Scientist: How does the starting minibinder sit on its target, a PA14 domain-containing protein from Sulfitobacter?

Target: MKFTSTLIALAFAVPAWAEPLTLTPADPQPDAGDLTPGLAVAYAYPKSPKTLEDAADALKKSRPGPAIKGMSYDTPEGELVMTSRKGTKVAASITGFLRFDAAGTFTVDVISNDGVQTFLGGQEIAFYDGVHACEPAGEQEVIVPEAGWYAIETTYFQRKGSACLMMDWNVSGEMGLVPDEAFAHTE

Starting design: QSEEERRAEAEALMERFLKAIAAGLLSPEEIREILEIMKPLVPPPMMRKFRMRVRLAQRRLQR

Colleague: The structures and outcomes here are all computer predictions, not laboratory measurements. The binder lays its third helix across target strands and loops that mix acidic and nonpolar residues. Binder Arg53 forms a salt bridge with target Glu135. Arg55 and Arg59 both pair with target Asp168, resting on Met175 and Leu177 respectively, while binder Arg60 pairs with target Asp74 and touches Cys134. Among these charges, binder Met52 lies against target Ile111 and Pro136, and Leu56 against target Met166.

Scientist: What happens with the binder replacements p.Pro45Met and p.Met52Lys?

Colleague: That candidate scores below the start and has no reliable pose. Pro45 has no lasting target contact, whereas Met52 covers target Ile111 and Pro136. A charged lysine may suit that nonpolar patch poorly, but the two replacements aren't separated.

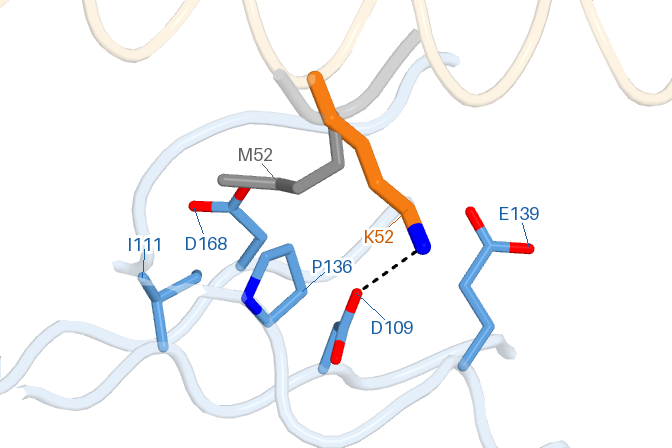
Binder p.Met52Lys near target Ile111 and Pro136, with the old side chain gray, the new one orange and target residues blue. Throughout, dashed lines are the polar contacts of just the one model drawn; the description keeps to bonds found in a majority of the models.

Scientist: And p.Arg60Asn?

Colleague: It is predicted to be deleterious relative to the start. Asparagine is short and neutral, so it probably cannot replace arginine's salt bridge to target Asp74. The binder's placement is too uncertain to assign new contacts.

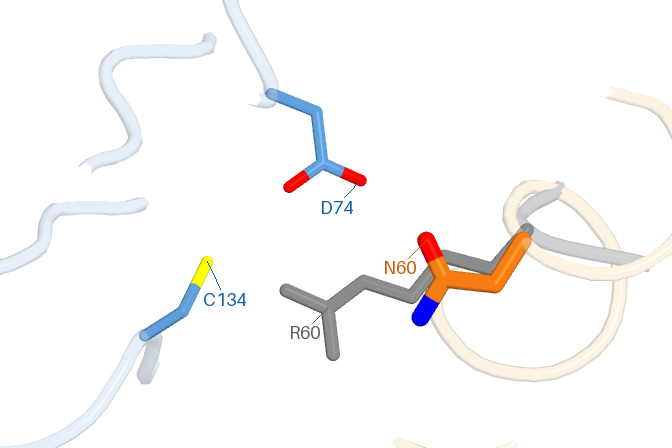
Binder p.Arg60Asn, overlaid on the earlier pose, beside target Asp74 and Cys134.

Scientist: What about p.Arg60His?

Colleague: This also scores below the start, without a dependable pose. Histidine is mostly uncharged at neutral pH and lacks arginine's reach. Both results suggest that target Asp74 favors a long, positive partner.

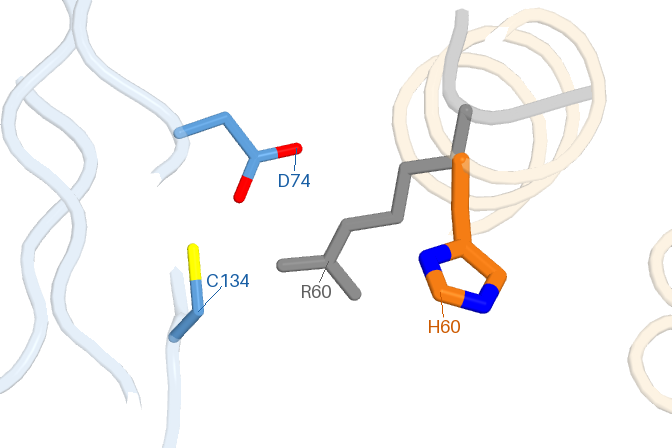
Binder p.Arg60His, overlaid on the earlier pose, near target Asp74 and Cys134.

Scientist: How does p.Arg55Asp with p.Leu56Tyr fare?

Colleague: The predicted effect is negative, and the start remains the current lead. No clear pose emerges. Aspartate could repel target Asp168, which Arg55 attracts, and tyrosine could crowd leucine's place on target Met166. Either or both might be responsible.

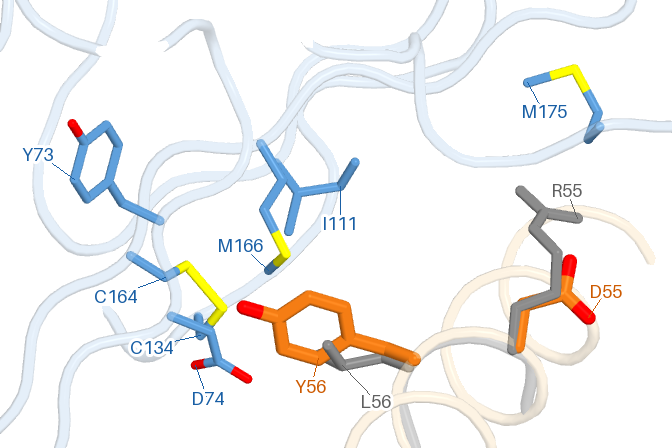
Binder p.Arg55Asp and p.Leu56Tyr, overlaid on the earlier pose, near target Cys134, Met166 and Met175.

Scientist: Suppose p.Leu56Tyr comes with p.Arg48Phe.

Colleague: That pair scores below the start too, with its placement unresolved. Binder Arg48 only grazes target Glu139, so suspicion falls on the bulky tyrosine near target Met166, although tyrosine isn't tested alone.

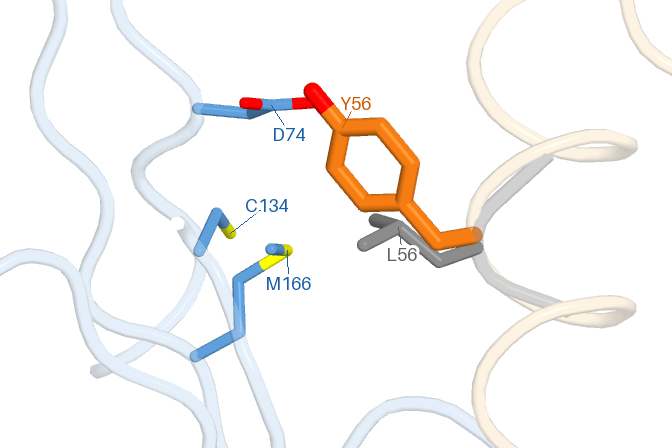
Binder p.Leu56Tyr, overlaid on the earlier pose, beside target Asp74, Cys134 and Met166.

Scientist: What do p.Pro45Gln and p.Arg53Met do?

Colleague: This candidate scores far above the start and becomes the current lead, carrying both forward. Position 45 still has no steady target contact. Met53 trades arginine's salt bridge for packing against target Glu135 and Pro136, while binder Lys49 takes over the pairing with Glu135. Binder Arg48 also gains contact with target Trp17. Adding nonpolar packing while keeping a charge pair plausibly helps, though Gln45 may contribute indirectly.

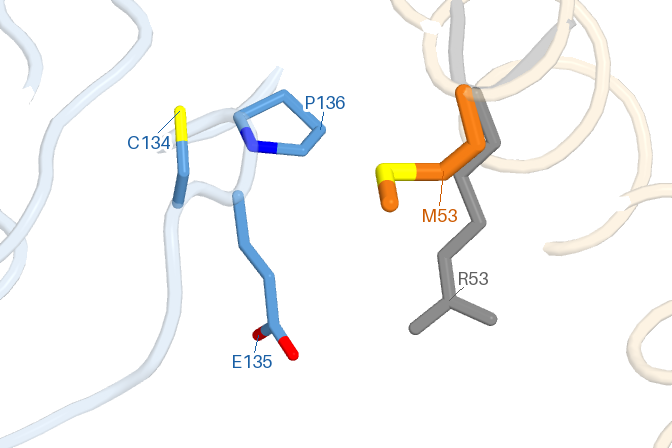
Binder p.Arg53Met beside target Cys134, Glu135 and Pro136.

Scientist: From there, what about p.Met53Asp and p.Arg60Val?

Colleague: Together they are predicted to be strongly deleterious, leaving no trustworthy pose. Aspartate would put a negative charge where methionine meets target Glu135, and valine cannot form a salt bridge with target Asp74. Both may contribute.

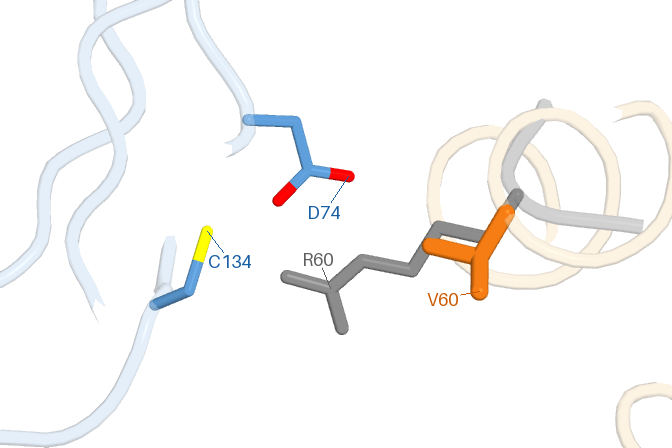
Binder p.Arg60Val, overlaid on the earlier pose, near target Asp74 and Cys134.

Scientist: How about p.Leu56Val?

Colleague: It scores far below the current lead. Valine still touches target Met166, as leucine does, and binder Met52 gains contact with target Asp109. Valine is shorter and less comfortable in helices, but the contacts don't explain so large a drop.

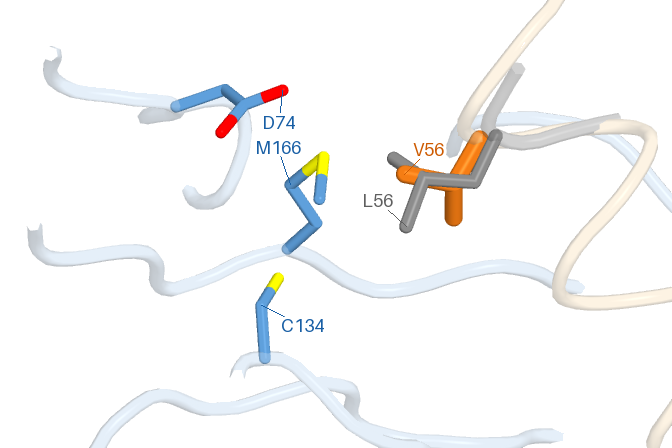
Binder p.Leu56Val near target Asp74, Cys134 and Met166.

Scientist: And p.Met53His?

Colleague: Its predicted effect is negative. Histidine keeps contact with target Glu135 but loses Pro136, and the binder shifts. Binder Lys49 loses its salt bridge to Glu135, and Met52 loses a contact it has with target Asp168 in the current lead. Flexible methionine may fit this loop better than a polar ring.

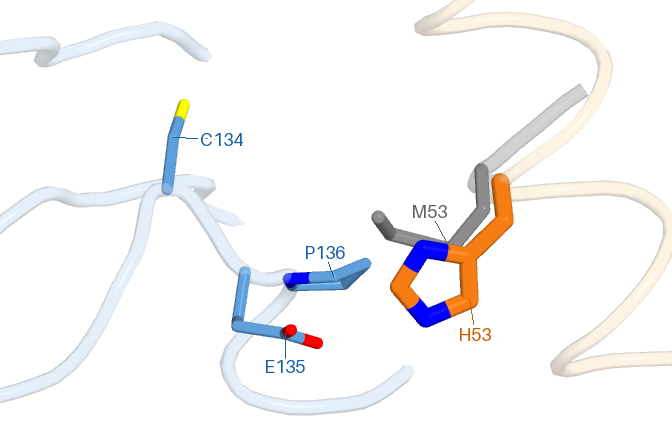
Binder p.Met53His beside target Cys134, Glu135 and Pro136.

Scientist: What does p.Met52Ala do?

Colleague: It is predicted to be beneficial, and joins Gln45 and Met53 in the current lead. Methionine touches target Ile111, Pro136 and Asp168, whereas alanine keeps only Pro136. The lost contacts don't explain a gain, but a small side chain that favors helices may let its neighbors settle more comfortably.

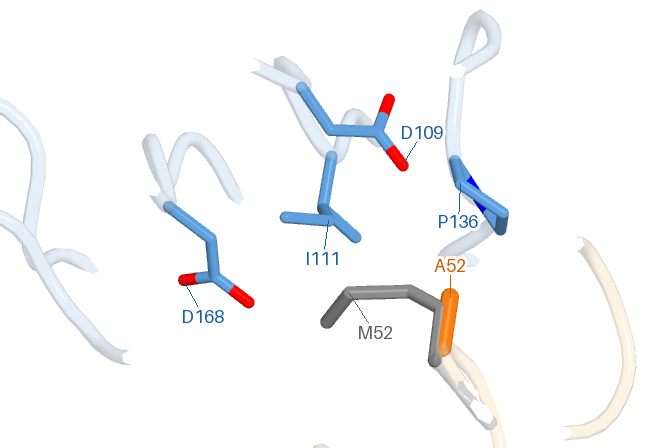
Binder p.Met52Ala near target Asp109, Ile111, Pro136 and Asp168.

Scientist: How does p.Arg55Asn compare?

Colleague: It scores far below the new lead. Arginine pairs with target Asp168 and lies along Met175, while asparagine loses the salt bridge and merely brushes Met175 in a shifted pose. Both charge and length seem to matter.

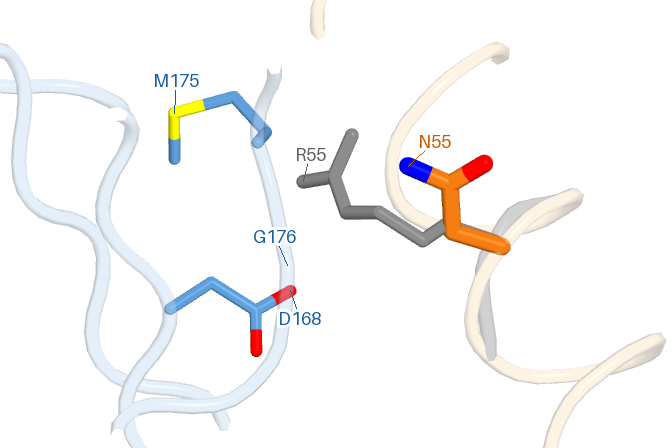
Binder p.Arg55Asn beside target Asp168, Met175 and Gly176.

Scientist: What about p.Leu25Lys?

Colleague: That is predicted to be neutral and isn't kept. Position 25 sits in a binder loop where neither side chain steadily meets the target, which probably explains the indifference.

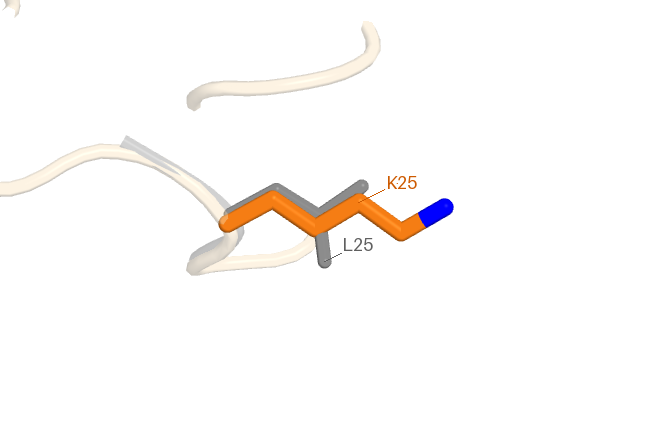
Binder p.Leu25Lys, with no target residue close enough to show.

Scientist: And p.Ala22Asn with p.Arg48Ala?

Colleague: The candidate scores about level with the current lead, which stays. Position 22, in the binder's first helix, has no regular target contact either way. Ala48 touches target Glu139 just as Arg48 does, so a positive charge seems unnecessary there. The pose moves and binder Arg63 loses a hydrogen bond to the backbone of target Asp74, with no evident net cost.

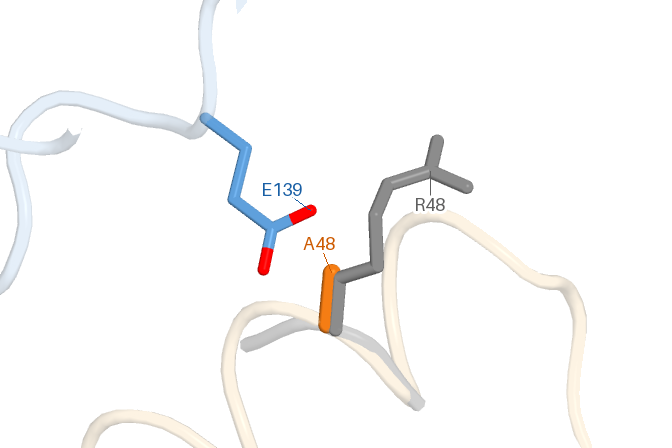
Binder p.Arg48Ala near target Glu139, with the old binder overlaid on the new pose.

Scientist: What if p.Ala22Asn accompanies p.Leu56Val?

Colleague: The predicted effect is neutral, and neither is carried forward. Asn22 stays out of the interface. Leu56 now touches target Cys134 and Met166, and valine retains only Met166. Binder Met53 also loses its packing on target Glu135 and Pro136, and Arg63 its salt bridge to target Asp74. These contacts don't explain why valine is tolerated here after its earlier large penalty. The background, now including Ala52 and Asn22, may matter.

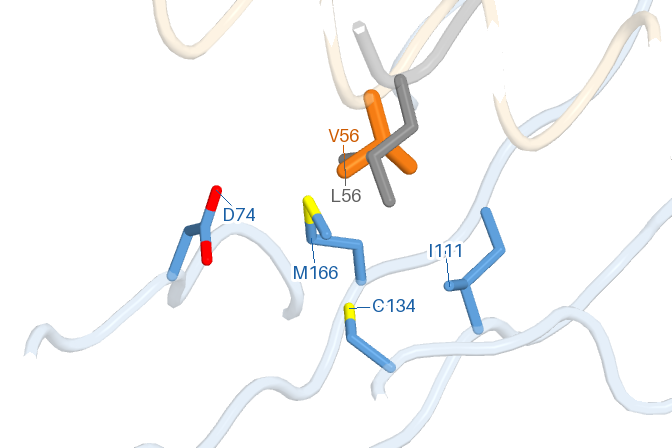
Binder p.Leu56Val near target Asp74, Ile111, Cys134 and Met166.

Scientist: How does p.Arg55Lys fare?

Colleague: It is predicted to be strongly deleterious. Lysine still rests on target Met175 and hydrogen-bonds to its backbone, but the Asp168 salt bridge disappears and the binder shifts. Positive charge alone appears insufficient. Arginine's longer reach and flat guanidinium group, which can offer a carboxylate paired hydrogen bonds, probably matter.

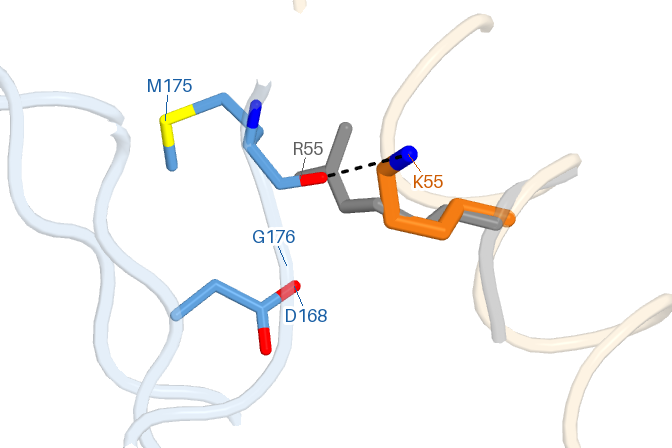
Binder p.Arg55Lys beside target Asp168, Met175 and Gly176.

Scientist: And p.Ala52Val?

Colleague: That scores far below the current lead. Valine adds target Ile111 to alanine's Pro136 contact, but the pose changes. Binder Lys49 gains packing on target Glu135, while Met53 leaves target Glu135 and Pro136, and Arg48 leaves target Glu139. Since the larger methionine is better tolerated, valine's branching close to the backbone may be the problem.

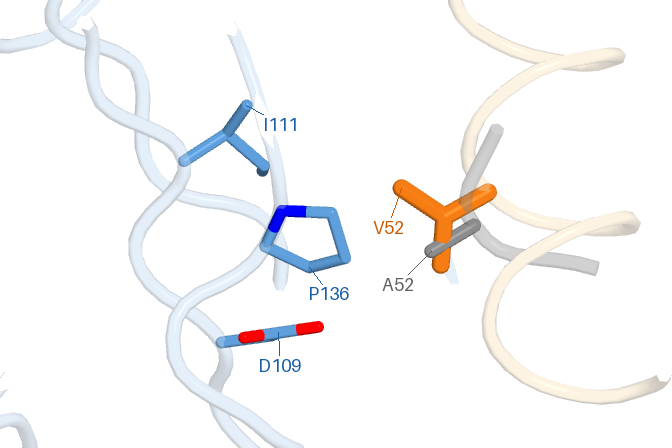
Binder p.Ala52Val near target Asp109, Ile111 and Pro136.

Scientist: What about p.Arg55His with p.Arg63Asn?

Colleague: The predicted effect is strongly negative. The binder shifts, and neither new residue holds a target contact. Position 55 gives up target Asp168 and Met175, while position 63, at the binder's tail, gives up its salt bridge, packing and backbone hydrogen bond with target Asp74. The other Arg55 replacements suggest that losing that arginine could suffice, so Arg63's share is unclear.

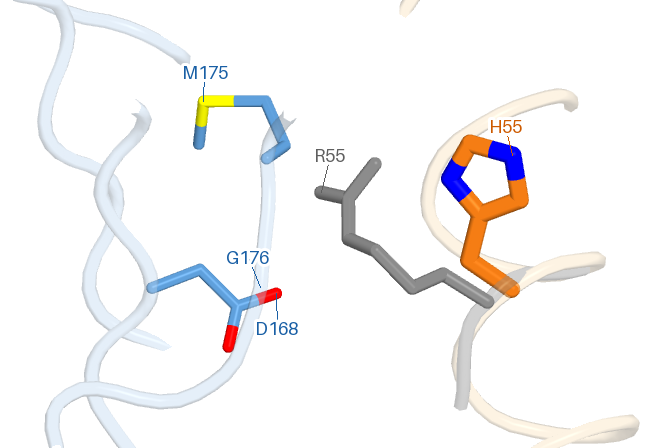
Binder p.Arg55His near target Asp168, Met175 and Gly176.

Scientist: Which design is best overall?

Colleague: The one carrying p.Pro45Gln, p.Met52Ala and p.Arg53Met. It scores far above the start, and its interface is predicted with confidence.

Final design: QSEEERRAEAEALMERFLKAIAAGLLSPEEIREILEIMKPLVPPQMMRKFRAMVRLAQRRLQR

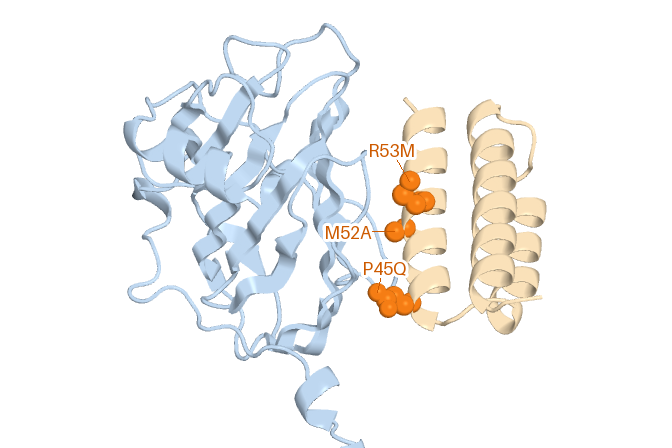
The whole final complex, with the target pale blue, the binder pale orange and side chains that differ from the start as orange spheres.

Scientist: So what does this target want from a binder?

Colleague: The predictions favor a helix with arginines flanking a compact nonpolar center. The clearest preference is binder Arg55 against target Asp168 and Met175, where even lysine falls well short. Binder Arg60 is favored opposite target Asp74. Arg59, Lys49 and Arg63 add salt bridges to target Asp168, Glu135 and Asp74 respectively, though none is varied alone.

In the center, they favor alanine at binder position 52 against target Pro136, flexible methionine at 53 over target Glu135 and Pro136, and leucine at 56 on target Cys134 and Met166, where valine's effect depends on the background. Binder positions 22, 25 and 48 look more permissive. The predictions argue against replacing Arg55 or Arg60 and against valine at 52. More tentatively, because these come only in pairs, they disfavor lysine at 52, tyrosine at 56, and acidic side chains facing the target's own acids.